The target is an L,D-TPase catalytic domain-containing protein from Bacillaceae.

Target sequence: MKSVIGYNGFAGSKKEGDGKTPMGTFSFGTAFGSSAKPAGVTWPYKKTGAYDYWIDDTSSRDYNKWIHYKGNPQKRWHSFERMNHPLYKYGISINYNTNPIIKGKGSAVFLHVWRGENSRTAGCTATAENNVRSILNWLDPKQNPRIFLGTPDYLEKL

Starting minibinder sequence: MNGHTLYPATKDYNLGLYENKDGKFVLFGYDKENNEAFQVPLKLNEEEFKEIREWKNRIFEILLKEKKTKEERKEAMELAYKLIDIVLKIIQ

Predicted complex (target, then binder):
Amino acid sequence: MKSVIGYNGFAGSKKEGDGKTPMGTFSFGTAFGSSAKPAGVTWPYKKTGAYDYWIDDTSSRDYNKWIHYKGNPQKRWHSFERMNHPLYKYGISINYNTNPIIKGKGSAVFLHVWRGENSRTAGCTATAENNVRSILNWLDPKQNPRIFLGTPDYLEKL
Amino acid sequence: MNGHTLYPATKDYNLGLYENKDGKFVLFGYDKENNEAFQVPLKLNEEEFKEIREWKNRIFEILLKEKKTKEERKEAMELAYKLIDIVLKIIQ
């Protein structure tokens, strides 16, 4: 999916702001979205609101965390993602750089819906939203699910 | 582990493969050349389904090990290429 893969491809050693997707095997974090939780989803889900942020300010103690904050975010952080956003209609965080968090190694790695679906498949069309909803529906905490992000060549370098 | 997702990339595609709650494989992906997302239910016979499931499970068995041998890493890579190859043939 375009939104999970950074526009600069995969990185073996990711840094904040490089536009690259980290490679590795990761667990999933909290599912979220600007829309109500889809029917059938059993994974923990947060409906986002106006005061929900994900912090990508490398100087902050809040780096790479979801923060609910009613104050002025521009006075608290140099940089942040607003979680209540059309691109985040449905999403789930990927636990890259989350335990422990290392400042500057990259943040806010999400699998989420992207706008501008232009599929041209004849007779059968899937959207990025349908993909994210399908993944959320099969996620089961009891299965301890993982995602591998990367190339086959990366598997050999583990 | 049935809940695991492979999301390997090639030069031309980012491909996601997961097994849904009904035990069926669903391919989703991104065509980099055409800047287009897609989702394709895989139409698999019993033998194809068994092979893909075994390959996926073996890849994750290796990935989740604390220590991996050089041979296990190479096996995981080769299985990932096999998965990509068969999936790409199905969607052509």
């Amino acid at each position: 999916m375009k939104s999970v893969i950074g526009y600069n491809g995969f990185a073996g050693s990711k840094k904040e702001g490089d536009g690259k997707t980290p490679m590795g095997t990761f667990s999933f974090g909290t599912a979220f979205g600007s829309s109500a939780k889809p029917a059938g989803v059993t994974w923990p889900y947060k409906k986002t609101g106006a005061y929900d942020y994900w912090i990508d300010d490398t100087s902050s103690r809040d780096y790479n965390k979801w923060i609910h904050y009613k104050g002025n975010p521009q006075k608290r952080w140099h940089s942040f993602e607003r979680m209540n956003h059309p691109l985040y209609k449905y999403g789930i965080s990927i636990n890259y750089n989350t335990n422990p968090i290392i400042k500057g190694k990259g943040s806010a790695v999400f699998l989420h819906v992207w706008r501008g679906e232009n599929s041209r498949t004849a007779g059968c069309t899937a959207t990025a939203e349908n993909n994210v909803r399908s993944i959320l529906n099969w996620l089961d905490p009891k299965q301890n699910p993982r995602i591998f992000l990367g190339t086959p060549d990366y598997l050999e370098k583990l | 582990m049935n809940g695991h997702t492979l999301y390997p990339a090639t030069k031309d595609y980012n491909l996601g493969l997961y097994e849904n709650k009904d035990g069926k494989f669903v391919l989703f992906g991104y065509d980099k050349e055409n800047n287009e997302a897609f989702q394709v239910p895989l139409k698999l016979n019993e033998e194809e389904f068994k092979e893909i499931r075994e390959w996926k499970n073996r890849i994750f068995e290796i990935l989740l090990k604390e220590k991996k041998t050089k041979e296990e890493r190479k096996e995981a890579m080769e299985l990932a290429y096999k998965l990509i190859d068969i999936v790409l043939k199905i969607i052509q």

All structures and binding outcomes described here are computed predictions, not measurements.

## G3W

The first mutant, G3W, is predicted to bind far more weakly than the starting design, which remains the incumbent. G3 lies in a loop that only grazes target W138, P145 and R146, and with tryptophan there the binder cannot be placed reliably. The loop may need glycine's small size or backbone freedom.

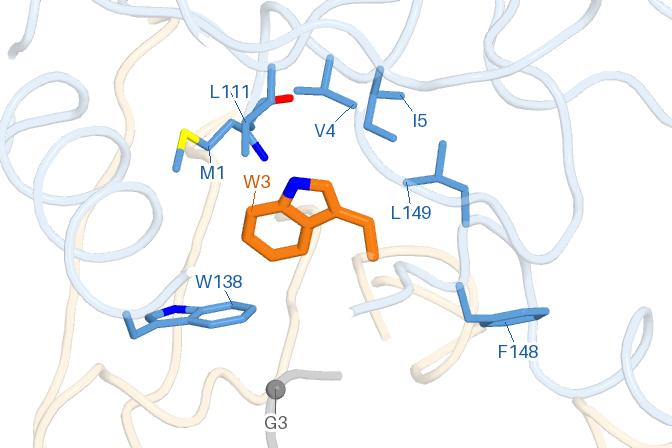
G3W overlaid on the incumbent's pose near target V4, I5, W138 and F148, with the old side chain gray, the new one orange and target residues blue. These views use one predicted model apiece and draw its polar contacts as dashes; a bond that most other predictions lack is treated as absent in the text.

## L64F

L64F, in helix 1, comes out far behind in the prediction. The leucine only brushes target T25 and R146, yet the mutant has no dependable binding mode. A rigid aromatic ring may fit poorly here, although such slight contacts do not explain so large a loss.

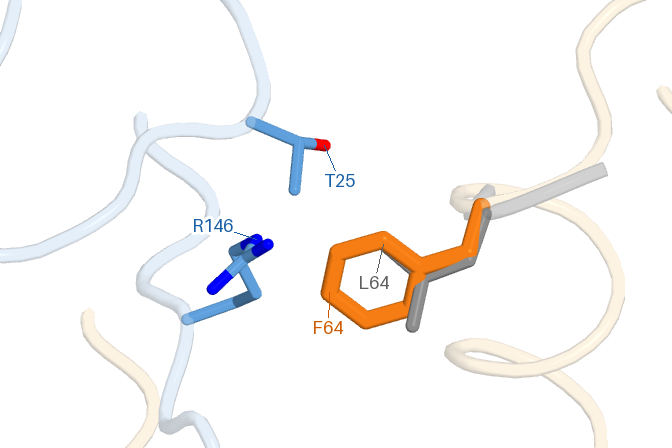
L64F superimposed on the incumbent's pose beside target T25 and R146.

## A80W

In helix 2, A80W is expected to hurt binding. The alanine rests against target P152, whereas the mutant's placement is uncertain. A methyl group probably lets the helix approach the proline more closely than an indole can.

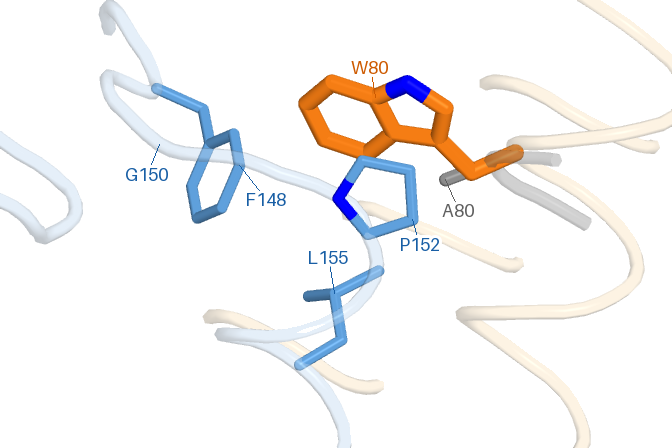
A80W with target F148, G150, P152 and L155.

## R73N

Much weaker binding is predicted for R73N, also in helix 2. The arginine lies against target E156 and L158, and no convincing complex forms with asparagine. The shorter, neutral side chain plausibly lacks both the reach and the charge to suit this glutamate-bearing end of the target.

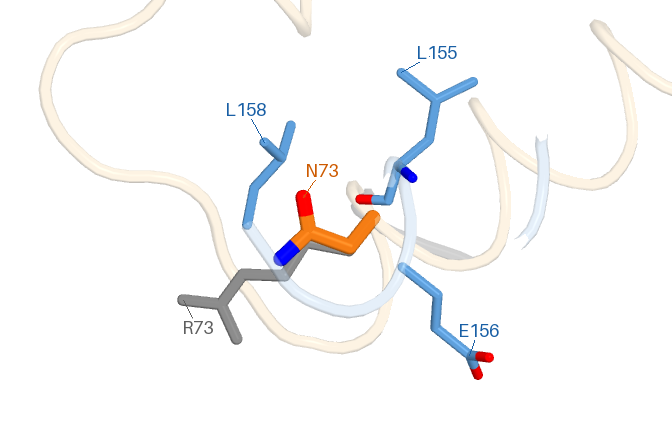
R73N laid onto the incumbent's pose near target L155, E156 and L158.

## R73W

R73W also falls far behind the incumbent in the prediction. Arginine's packing against target E156 and L158 gives way to an unresolved arrangement. Together with the asparagine mutant, this suggests that the site favors a long, flexible, positive side chain, for which bulk is no substitute.

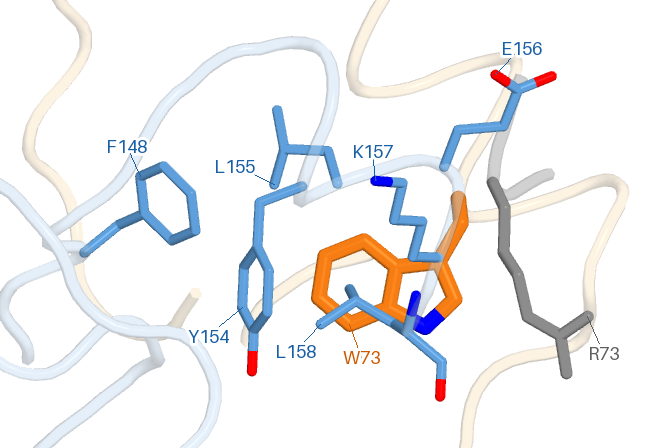
R73W overlaid on the incumbent's pose, with target F148 and Y154 through L158.

## M77Y

The helix 2 substitution M77Y is expected to hurt greatly. Methionine lies across target P152, D153 and E156, but the tyrosine mutant cannot be positioned with confidence. A flexible chain may follow this surface better than a flat ring.

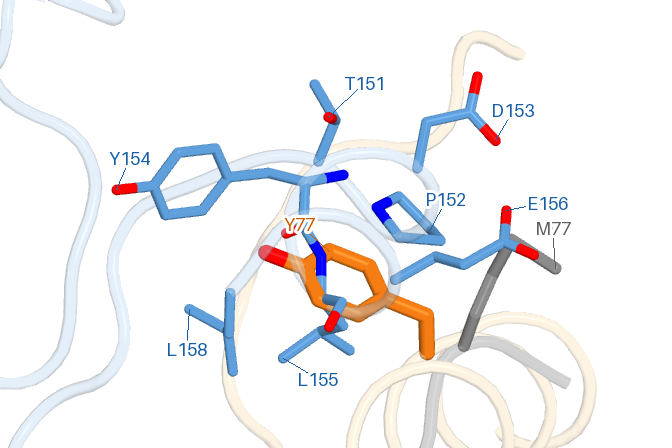
M77Y superimposed on the incumbent's pose near target P152, D153 and E156.

## L63P

With L63P, the binder is predicted to bind far more weakly. L63 makes hydrophobic contact from helix 1 to target F148 and L155, and the mutant has no reliable bound structure. Proline shortens the side chain and removes a backbone hydrogen-bond donor, so both packing and helix probably suffer.

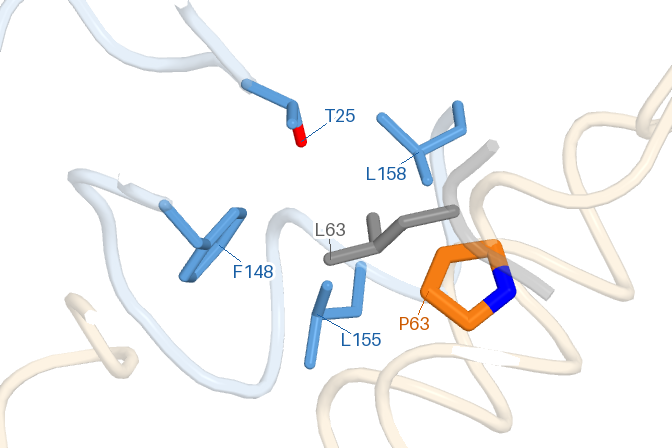
L63P laid onto the incumbent's pose with target T25, F148, L155 and L158.

## N34K

N34K comes out ahead in the prediction and becomes the incumbent. Neither asparagine nor lysine at this loop position keeps a stable contact with the target, so the contacts do not explain the gain. An effect on loop conformation or overall charge is possible.

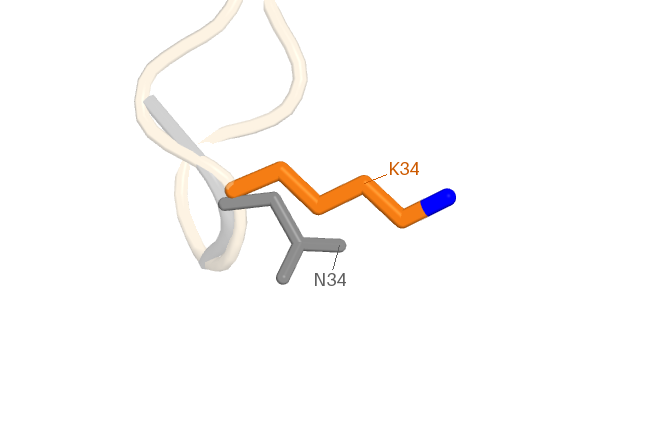
N34K, with no target residue near enough to be drawn.

## K21M

Added to N34K, K21M is predicted to bind more weakly and is not kept. The loop lysine hydrogen-bonds to the backbone of target N137 and leans on N137 and W138, whereas methionine holds no lasting contact. The binder shifts, bringing its P8 against target P152 and its Y18 into packing and hydrogen bonding with target N131. These additions apparently fail to offset the lost polar anchor.

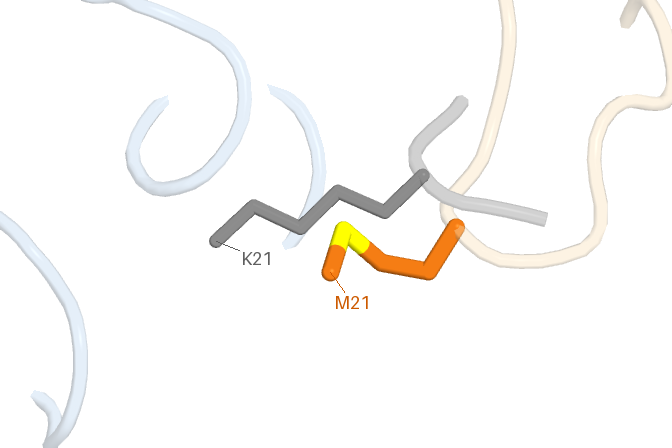
K21M, with the earlier binder laid onto the new pose and no target residue close enough to show.

## R73W with N34K

On the N34K background, R73W is again expected to hurt severely. Here the arginine hydrogen-bonds to the backbone of target E156, besides touching E156 and L158, and tryptophan once more leaves the binding mode undefined. The preference for arginine thus holds in both backgrounds.

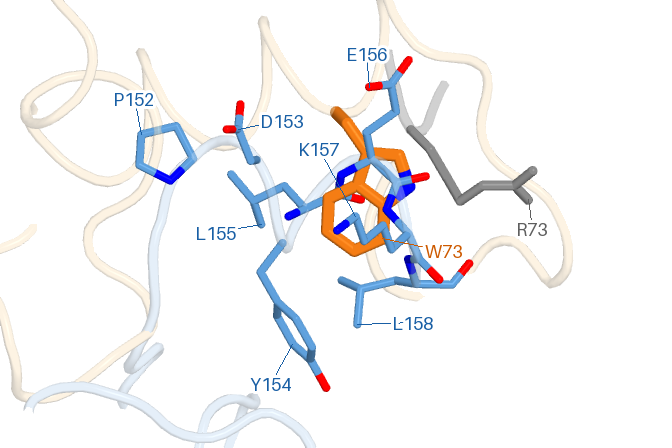
R73W overlaid on the incumbent's pose beside target P152 through L158.

## Y7F

Y7F, in the binder's strand 1, is predicted to bind much more weakly. The tyrosine sits against target I5, I147 and L149 while its backbone pairs with target F148; phenylalanine yields no trustworthy complex. Only the hydroxyl is removed, which suggests a polar role for it, although the incumbent's contacts show none.

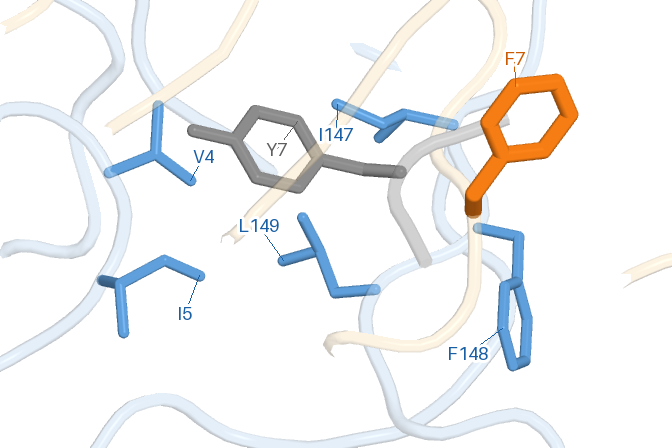
Y7F superimposed on the incumbent's pose with target V4, I5, I147, F148 and L149.

## L64P

The prediction puts L64P far behind. The incumbent's leucine rests on target R146, and the proline mutant finds no clear placement. Proline probably distorts helix 1, but since phenylalanine also fares badly, leucine's shape may matter alongside its helical preference.

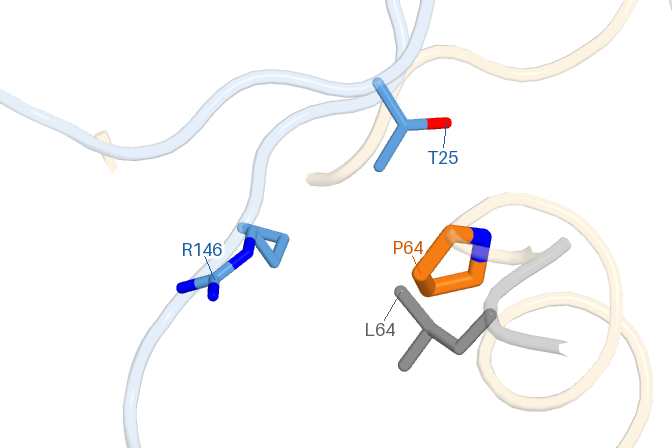
L64P laid onto the incumbent's pose near target T25 and R146.

## G3I

G3I is expected to hurt binding substantially. Glycine makes only glancing contact with target W138, Q143, P145 and R146, and the complex becomes uncertain with isoleucine. As both a branched and an aromatic side chain are disfavored, limited room or a backbone conformation suited to glycine seems likely.

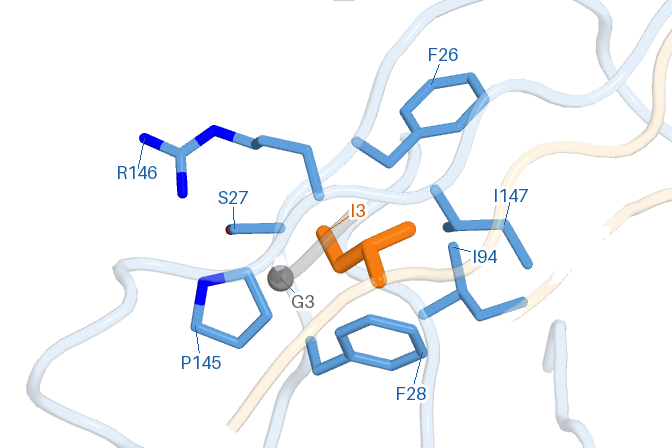
G3I overlaid on the incumbent's pose near target F28, P145, R146 and I147.

## N35F

In strand 4, N35F comes out far behind in the prediction. The asparagine scarcely reaches target N118, and the mutant lacks a credible bound arrangement. That marginal contact explains little; a hydrophobic ring may disturb the binder's local structure.

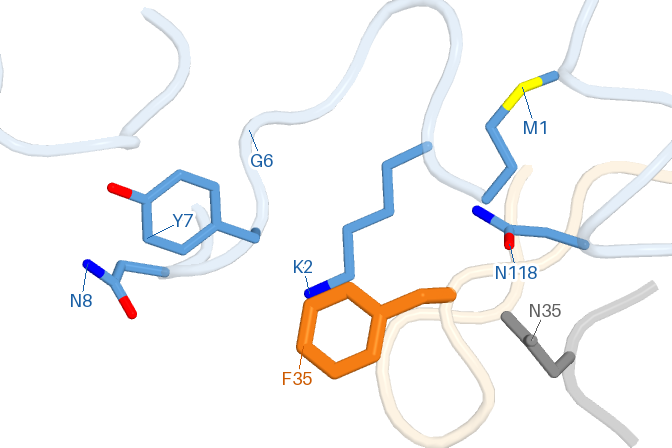
N35F superimposed on the incumbent's pose with target G6, Y7, N8 and N118.

## P8F

P8F is predicted to bind more tightly, and it joins N34K in the incumbent. Proline in strand 1 only skims target G150, whereas phenylalanine lies against target F148, T151, P152 and L155. Elsewhere, binder Y7 gains contact with target F10, and binder Q39 hydrogen-bonds to target S134. The ring probably covers an underused hydrophobic patch, and removing proline may also regularize the strand.

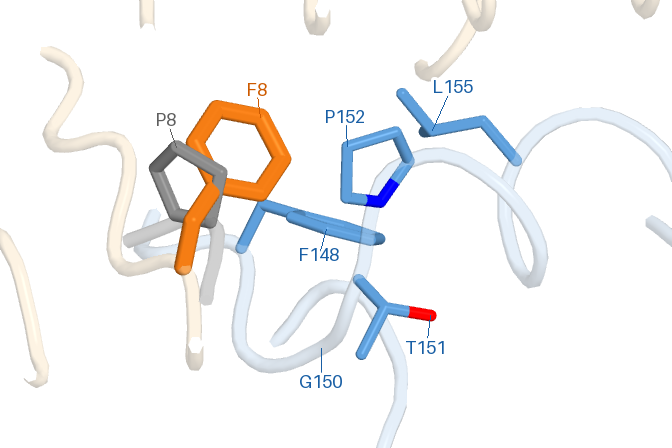
P8F with target F148, G150, T151, P152 and L155.

## M77K

M77K leaves predicted binding essentially unchanged, so the incumbent keeps methionine. Lysine preserves the packing against target P152, D153 and E156 and adds salt bridges to D153 and E156. The cost of desolvating these charges may cancel their attraction. Given the poor result with tyrosine, a flexible, unbranched chain seems to matter more than charge.

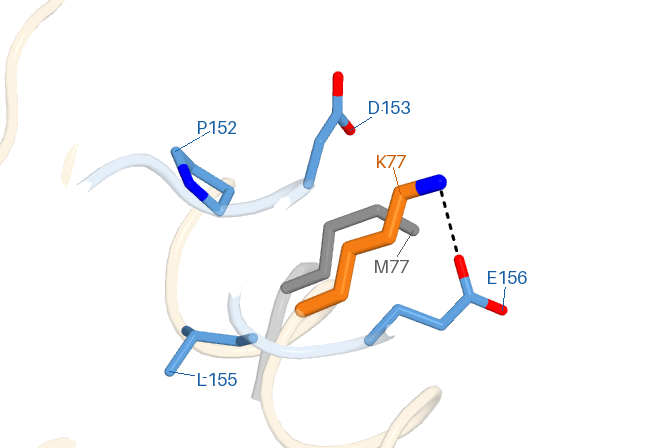
M77K beside target P152, D153, L155 and E156.

## T5M

T5M, in strand 1, is expected to help and is carried forward. Methionine retains threonine's backbone hydrogen bonds with target R146 and F148 and its contact with I147, while also reaching I135 and W138. The longer nonpolar chain plausibly fills this hydrophobic site better. Binder Y7 now touches target V4 and hydrogen-bonds to the backbone of V4 and I5, suggesting a role for its hydroxyl, while binder F8 loses contact with target P152.

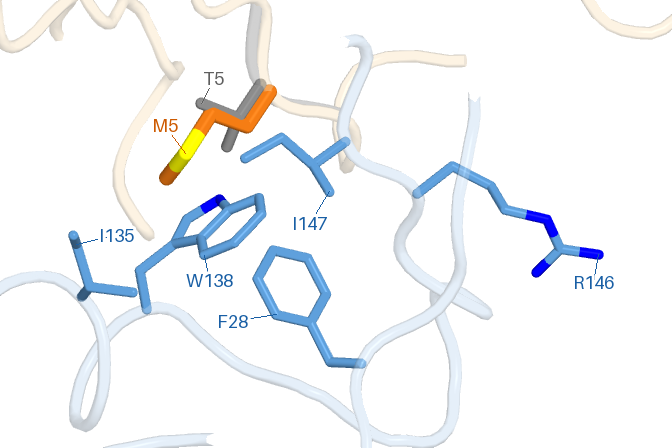
T5M with target F28, I135, W138, R146 and I147.

## What the target favors

The best design combines T5M, P8F and N34K. It has a confidently modelled interface and is predicted to bind far more tightly than the starting design.

Final sequence: MNGHMLYFATKDYNLGLYENKDGKFVLFGYDKEKNEAFQVPLKLNEEEFKEIREWKNRIFEILLKEKKTKEERKEAMELAYKLIDIVLKIIQ

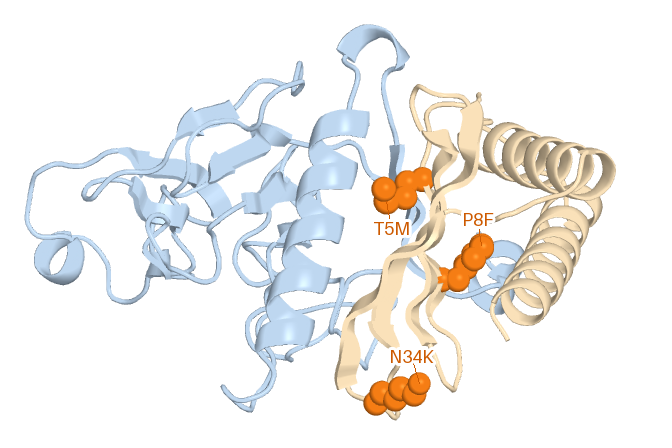
The final complex, with the target pale blue, the binder pale orange and the side chains that differ from the start as orange spheres.

The predictions favor a binder whose strand 1 pairs with the target backbone at R146, F148 and G150 and covers the neighboring hydrophobic surface. The preferred side chains are a long nonpolar one at position 5, facing target I135, W138 and I147; tyrosine, with its hydroxyl, at position 7; and an aromatic ring at position 8, against target F148 and L155.

In the binder's helices, they favor leucine at 63 against that same patch, leucine at 64, a small residue at 80 opposite target P152, and flexible methionine or lysine at 77. Long basic side chains at 21 and 73 reach the backbone of target N137 and E156, respectively. Lysine at 34 is preferred without any steady contact to explain it.

The predictions disfavor proline in helix 1, larger residues in place of binder G3, aromatic rings at binder positions 35, 64, 73, 77 and 80, and removal of the polar groups of binder Y7, K21 and R73.